# Fitting a minibinder to the head-to-tail stopper

The site considered here on the head-to-tail stopper poses a mixed chemical problem. Its strands and loops carry aromatic and aliphatic side chains alongside arginines, threonines and glycines. A binder must cover nonpolar surface without leaving charges or hydrogen-bonding groups cut off from water and unpaired.

Target sequence: MALVIPVVSFTRAGTVLPNAQVGDTVEGHTLENDGRVGLLVRNTDTLAPHNVTIALTRTVDGQSVTPRVVSVPADRSLALGPFAPGDYGSNVTITVDSVSLTLVAFRVA

Starting minibinder, 64 residues: SEKERELTDDEADDIMENGVLLSVEEEDDILIFRFRDKKTGIIYIVKFAAKGPFSVSAKEEEDN

Here is the predicted structure of the unmutated complex.
Amino acid sequence: MALVIPVVSFTRAGTVLPNAQVGDTVEGHTLENDGRVGLLVRNTDTLAPHNVTIALTRTVDGQSVTPRVVSVPADRSLALGPFAPGDYGSNVTITVDSVSLTLVAFRVA
Amino acid sequence: SEKERELTDDEADDIMENGVLLSVEEEDDILIFRFRDKKTGIIYIVKFAAKGPFSVSAKEEEDN
């Protein structure tokens, strides 16, 4: 059962970022997506890069499109987004190849 | 330099609510959002500091 990443709204007043969700290489993750959501991925492994994969729901000739695979450098963070609902759907599947990756989801307005 | 103008509260609220979100990036604990204003086509860059109050600025990007 995939883990749901809570989506926190950013406001001009400021927002305390939630505790990052630890990557689960077995169950994977999902997030609710309205096209205004971003994903912050932190790699806590100081030695090696690790991959986060975002599934696409768009099909070609009845077959799934190749997922987007993004490499997160050792000891670095990446922000990803936005995720067009026409391509990614309203419930986006996120997978990671390491528990060293942590995830925070946020939306603007 | 200081050529960028700071958005008014109303401008910032409008672009964050109604603009087309183009990209999300992170640099040194700063989240960087790019929006297109639907009315003017002007592209605004909005930055959120990961620690403490966010700052908001507008910059017209040069298009080709």

All structures and outcomes here were computed, with each verdict coming from a prediction and none from an experiment.

In the starting model, binder residues L31, F33, F35 and F48 covered a patch formed by target F10, L40, F106 and V108. Binder V24 made a backbone hydrogen bond with target G81, while D9 and D13 on the binder's helix formed salt bridges with target R12. Each round modified the best design so far, called the reference, and was judged against it.

## Round 1: L21→R, E26→D, F48→Y, F54→H

With L21→R, E26→D, F48→Y and F54→H, predicted binding was weaker. Binder L21 had rested against target R36 and P82, E26 against L40 and A79, F48 against F10, and F54 against the loop from T11 to G14. The variant could not be placed reliably, leaving its contacts unknown. An arginine near target R36 may have caused repulsion, but no substitution was isolated. The starting design remained the reference.

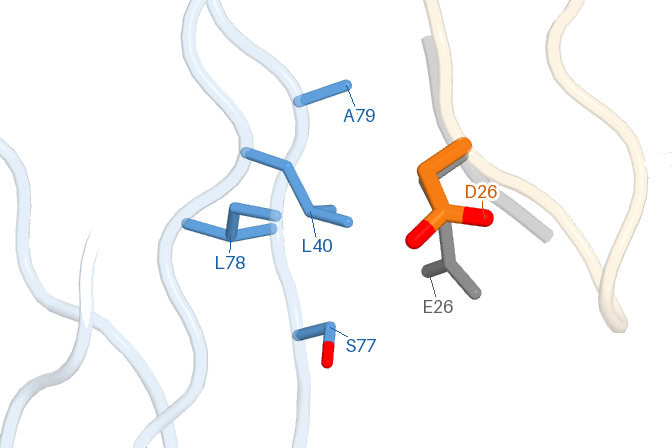
Binder E26→D, overlaid on the earlier pose near target L40, S77, L78 and A79, with the old side chain gray, the new one orange and target residues blue. These views use one predicted model apiece and draw its polar contacts as dashes; only those that persist from model to model count as bonds in the text.

## Round 2: E17→V, V24→Y, F33→M, F48→W

Combining E17→V, V24→Y, F33→M and F48→W decreased predicted affinity. Binder E17 had only grazed the target, but V24 had met target G81 and F106, F33 had covered F10, F106 and V108, and F48 had touched F10. No dependable pose emerged. Larger rings at 24 and 48 could have crowded the patch just as position 33 lost its aromatic face.

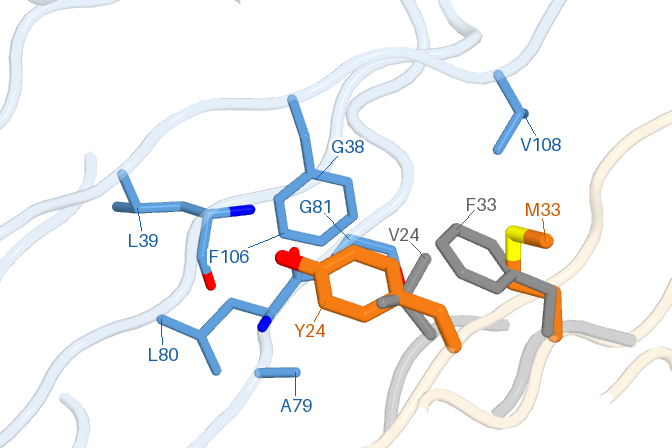
Binder V24→Y and F33→M, overlaid on the earlier pose near target G81, F106 and V108.

## Round 3: D13→W, I15→E, M16→F, V24→T

The set D13→W, I15→E, M16→F and V24→T was predicted to destabilize the complex. Binder D13 had paired with target R12, M16 had made a backbone hydrogen bond to target R36, and I15 had brushed that same arginine. Threonine resembles valine in shape, but its hydroxyl may have been unwelcome beside target F106. With the new pose uncertain, the cause stayed unresolved.

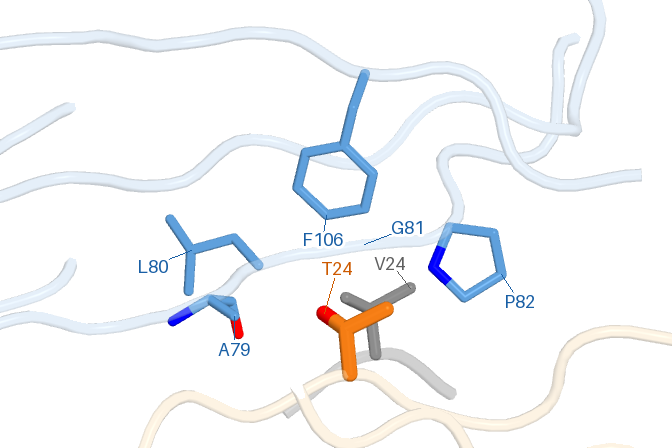
Binder V24→T beside target A79, L80, G81, P82 and F106.

## Round 4: L31→Y

On its own, L31→Y weakened predicted binding. The leucine, on the binder's second strand, had nestled among target F10, L40 and F106, whereas the tyrosine variant had no trustworthy placement. Burying a hydroxyl without a partner is costly, which is one plausible reason, though this round could not separate polarity from size.

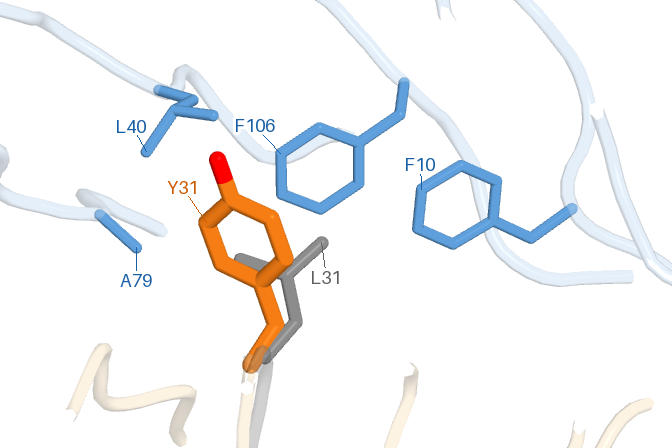
Binder L31→Y, overlaid on the earlier pose among target F10, L40, A79 and F106.

## Round 5: D13→L, M16→I, F54→N, V56→N

After D13→L, M16→I, F54→N and V56→N, predicted affinity decreased. The set removed the charge that binder D13 had offered target R12 and the ring that F54 had laid along the same loop. Binder M16 had bonded to target R36 through the backbone, and V56 had made no lasting contact. A looser hold on the R12 loop was possible, but the model was too uncertain to show it.

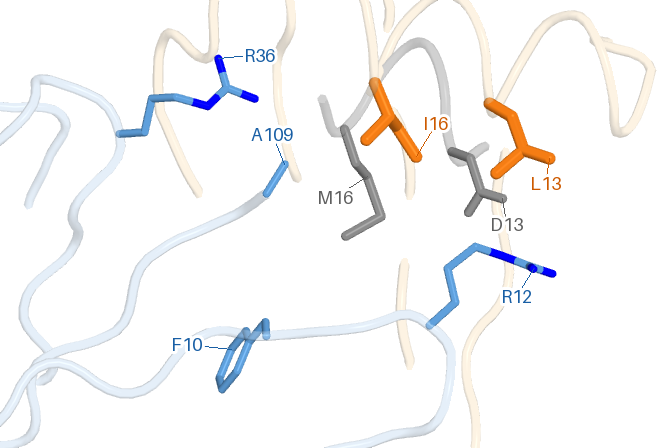
Binder M16→I and D13→L, overlaid on the earlier pose near target F10, R12, R36 and A109.

## Round 6: E26→Y, L31→I, F35→Y

Together, E26→Y, L31→I and F35→Y gave weaker predicted binding. All had faced nonpolar target residues: binder E26 lay on L40 and A79, L31 on F10, L40 and F106, and F35 on V108. Added hydroxyls or isoleucine's different branching might have spoiled that fit, although no reliable new contacts were available to check.

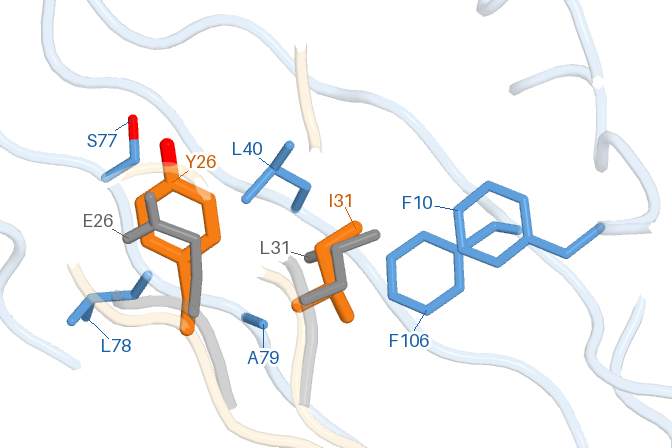
Binder E26→Y and L31→I beside target F10, L40, A79 and F106.

## Round 7: L21→W, F33→Y, F35→Q, F48→L

Introducing L21→W, F33→Y, F35→Q and F48→L destabilized the modelled complex. Binder L21 had leaned on target R36 and P82, and the phenylalanines had jointly covered target F10, F106 and V108. The variant found no convincing position, perhaps because the aromatic cluster became smaller and more polar at once.

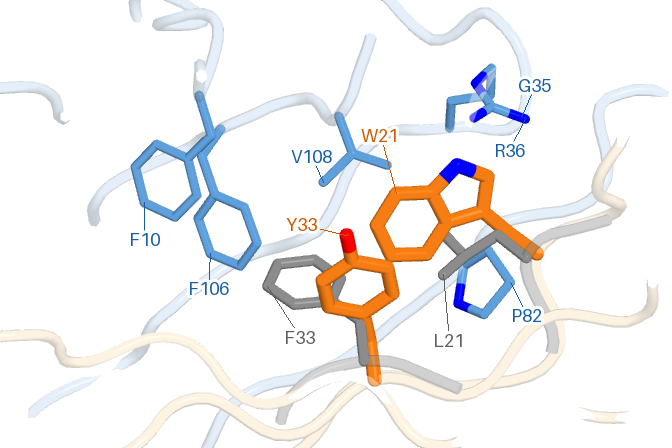
Binder L21→W and F33→Y, overlaid on the earlier pose near target F10, R36, P82, F106 and V108.

## Round 8: I15→Q, E17→Y, E26→Y, F33→K

The substitutions I15→Q, E17→Y, E26→Y and F33→K lowered predicted affinity. Binder I15 and E17 had been peripheral, E26 had touched target L40 and A79, and F33 had sat against target F10, F106 and V108. Lysine's charge in that oily setting was a natural suspect, but the pose was unresolved and its effect was not isolated. The reference was still the starting design.

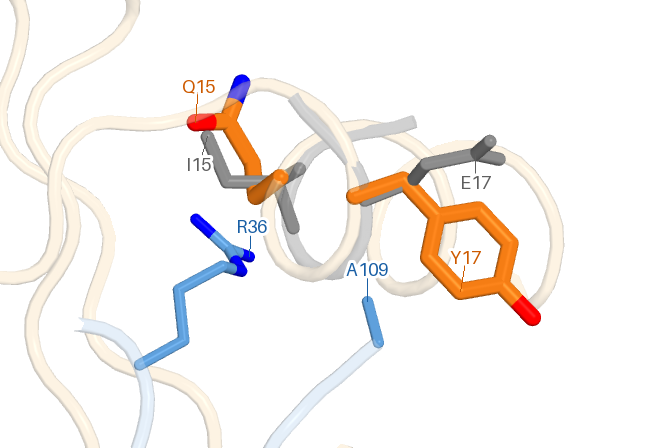
Binder E17→Y and I15→Q, overlaid on the earlier pose near target R36 and A109.

## Round 9: D13→W

On its own, D13→W strengthened predicted binding, and the variant became the reference. The aspartate had formed a salt bridge with target R12, whereas tryptophan lay across target F10, T11 and R12. Binder D9 also let go of R12, but D10 took up a salt bridge with it, and binder E17 settled against target A109.

The broad indole probably added buried surface while a neighbour kept the arginine paired. This substitution had also been in round 3, which shows that a losing combination can conceal a useful member.

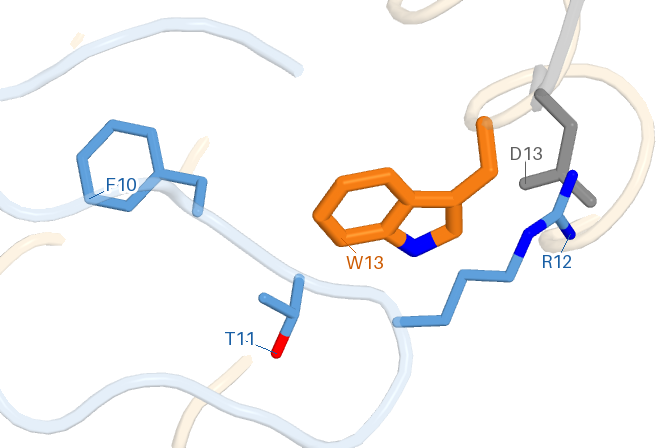
Binder D13→W beside target F10, T11 and R12.

## Round 10: E26→M

With E26→M alone, predicted affinity decreased, and the substitution was not kept. The glutamate, on the binder's first strand, had rested on target L40 and A79. Methionine would seem a reasonable partner for both, yet the variant could not be positioned with confidence. The contacts did not explain this result.

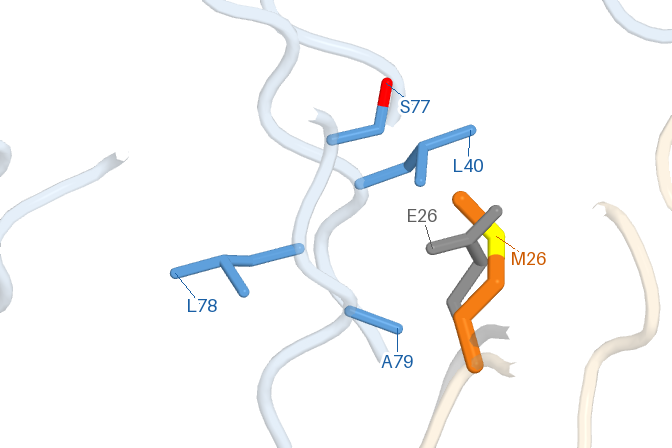
Binder E26→M beside target L40, S77, L78 and A79.

## Round 11: V24→K

The single substitution V24→K made predicted binding much weaker. Valine had packed against target G81 while their backbones shared a hydrogen bond, and no credible pose remained with lysine. Valine is compact and favors strands, so a long, charged replacement probably suited this close backbone approach poorly.

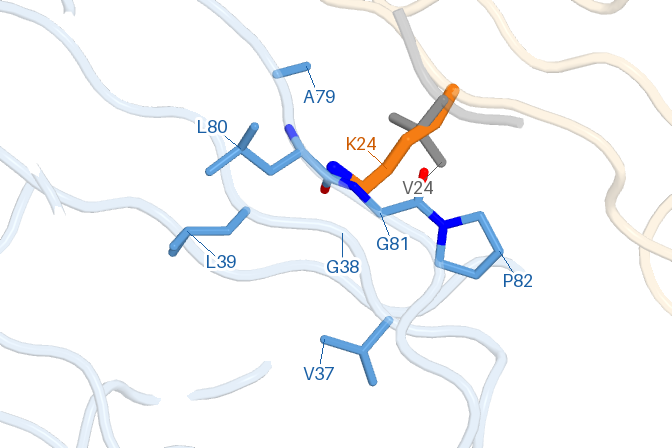
Binder V24→K, overlaid on the earlier pose near target A79, L80, G81 and P82.

## Round 12: M16→V, S23→T, E25→S, L31→F

Combining M16→V, S23→T, E25→S and L31→F increased predicted affinity, and all were carried forward. Binder L31 had touched target F10 and F106 in the reference, and F31 reached L17 and L40 as well. Binder V16 kept the backbone hydrogen bond to target R36 but lost methionine's contact with V108, while positions 23 and 25 stayed marginal. Elsewhere, binder F54 gained target F10, and binder E26 lost target A79.

The contacts suggested F31 as a contributor without proving it. Read beside round 4, they hinted that tyrosine's hydroxyl had been more troublesome than its ring.

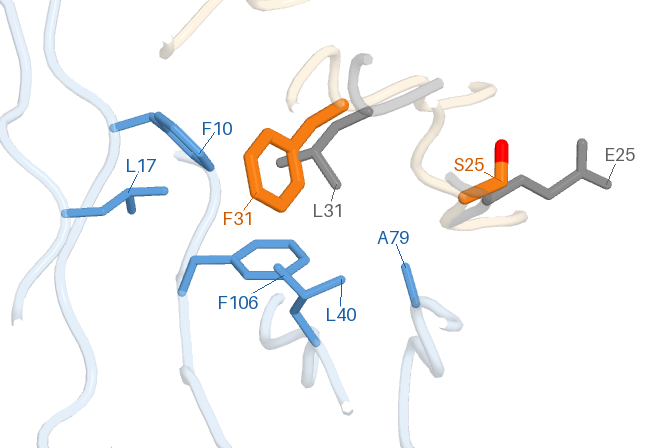
Binder L31→F and E25→S beside target F10, L17, L40, A79 and F106.

## Round 13: D10→P, E17→I, F31→Y, F35→S

The set D10→P, E17→I, F31→Y and F35→S was predicted to destabilize the complex severely. Binder D10 had paired with target R12, E17 had touched A109, F31 had filled the patch around F106, and F35 had covered V108. Without a reliable pose, several explanations remained. Proline removed a charge and could have distorted the helix, tyrosine risked burying a hydroxyl, and serine offered little nonpolar surface.

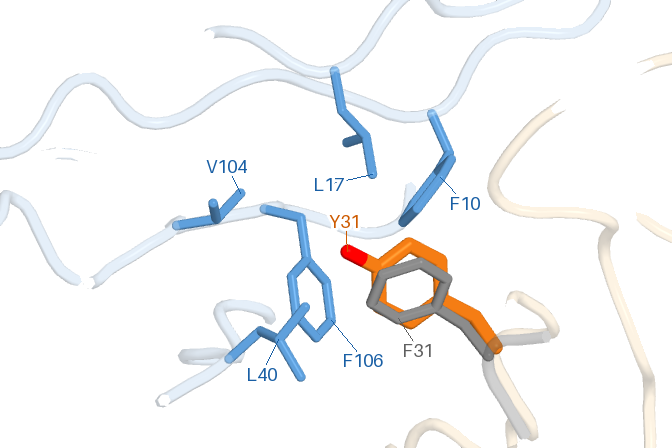
Binder F31→Y, overlaid on the earlier pose among target F10, L17, L40, V104 and F106.

## Round 14: E26→M, G52→N, S55→L

With E26→M, G52→N and S55→L, predicted binding was much stronger, giving a new reference. Binder E26 had touched target L40 and hydrogen-bonded to S77, whereas M26 packed against both. In the binder's loop, neither G52 nor S55 had held a steady contact; N52 now skimmed target T15, and L55 still made none. Binder V24 traded target F106 for A79 and L80, F31 traded L17 for A79, and E17 eased away from A109.

Because E26→M alone had lowered predicted affinity in round 10, methionine could not simply take the credit. Its effect may have depended on the loop substitutions or on those retained from round 12.

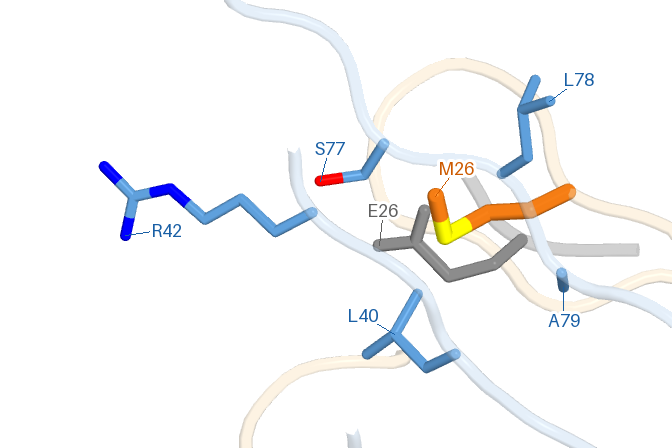
Binder E26→M beside target L40, R42, S77, L78 and A79.

## Round 15: W13→L

After W13→L, predicted affinity fell sharply. Tryptophan had spanned target F10, T11 and R12, but leucine reached only R12. The pose shifted, and binder P53 lost its contact with target T15. Together with round 9, this suggested that position 13 benefited from the indole's breadth, which a smaller hydrophobic group could not supply.

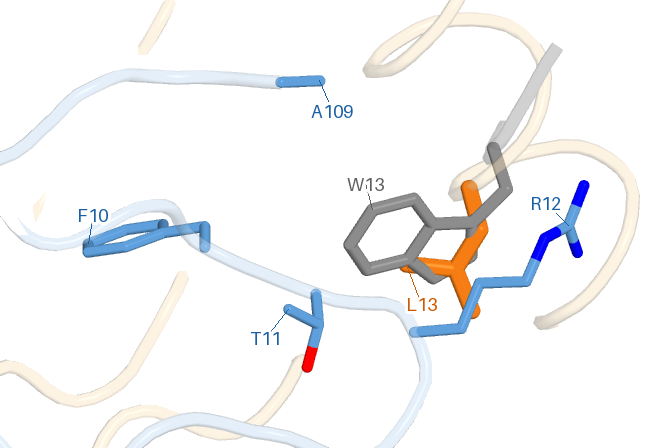
Binder W13→L beside target F10, T11, R12 and A109.

## Round 16: E17→L, L21→G, A50→L

Together, E17→L, L21→G and A50→L greatly weakened predicted binding. Binder L21 had packed against target R36, P82 and V108, while E17 and A50 had been at the fringe. The variant adopted a different pose, with G21 hydrogen-bonded to the backbone of target T15, L50 against target L80, and binder L17 grazing target R42. Deleting the side chain at 21 may have removed an anchor, although it was not tested alone.

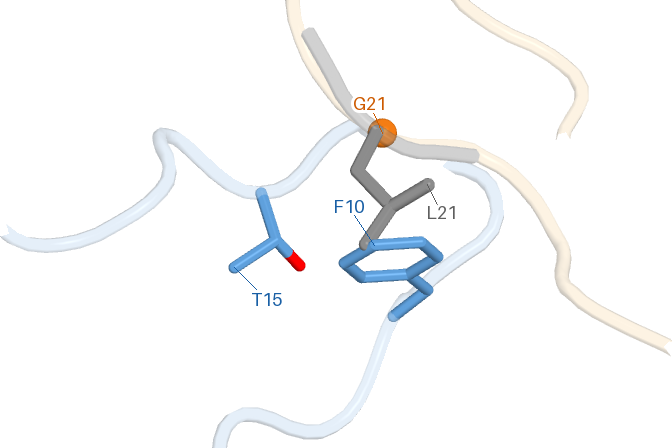
Binder L21→G near target F10 and T15, with the old binder overlaid on the new pose.

## Round 17: W13→E, M26→E, F31→Y, P53→S

Introducing W13→E, M26→E, F31→Y and P53→S caused a large decrease in predicted affinity. Binder W13, F31 and P53 had all converged on target F10, and M26 had rested on target L40 and S77. The new arrangement was uncertain, but every replacement was more polar, so poorer nonpolar packing was a likely cause.

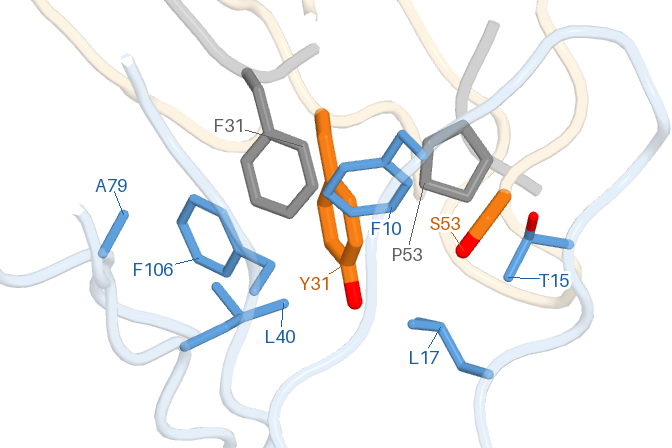
Binder F31→Y and P53→S beside target F10, T15, L17, L40, A79 and F106.

## What the target favors

The best design came from round 14, with predicted binding much stronger than at the start. It carried D13→W, M16→V, S23→T, E25→S, E26→M, L31→F, G52→N and S55→L, and its interface was modelled with confidence.

Final sequence: SEKERELTDDEAWDIVENGVLLTVSMEDDIFIFRFRDKKTGIIYIVKFAAKNPFLVSAKEEEDN

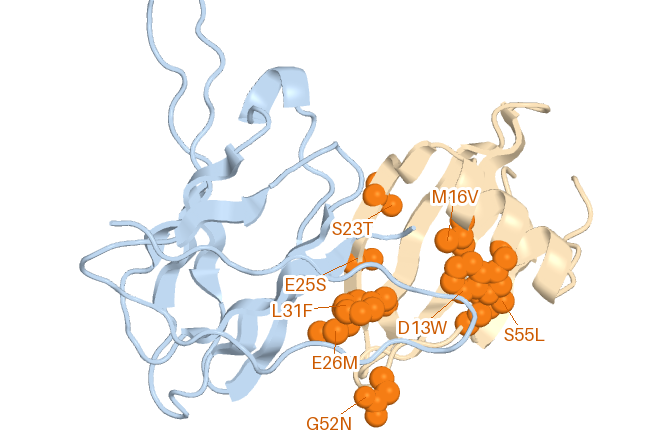
The whole final complex, with the target pale blue, the binder pale orange and side chains that differ from the start as orange spheres.

The predictions favored a nonpolar, largely aromatic face over target F10, L40, F106 and V108. Binder phenylalanines at 31, 33, 35 and 48 supplied it, with P53 alongside. The clearest single preference was for tryptophan at 13, lying across target F10 to R12 while acidic binder D10 paired with the arginine.

Along the binder's first strand, the favored design had leucine at 21 and compact valine at 24, whose backbone bonded to target G81. Methionine at 26 was favored only in combination. Binder V16 and G19 held target R36 through backbone hydrogen bonds.

Single substitutions argued against leucine at 13, lysine at 24 and tyrosine at 31. Combined substitutions suggested, less directly, avoiding glycine at 21 and polar or charged groups within the phenylalanine cluster.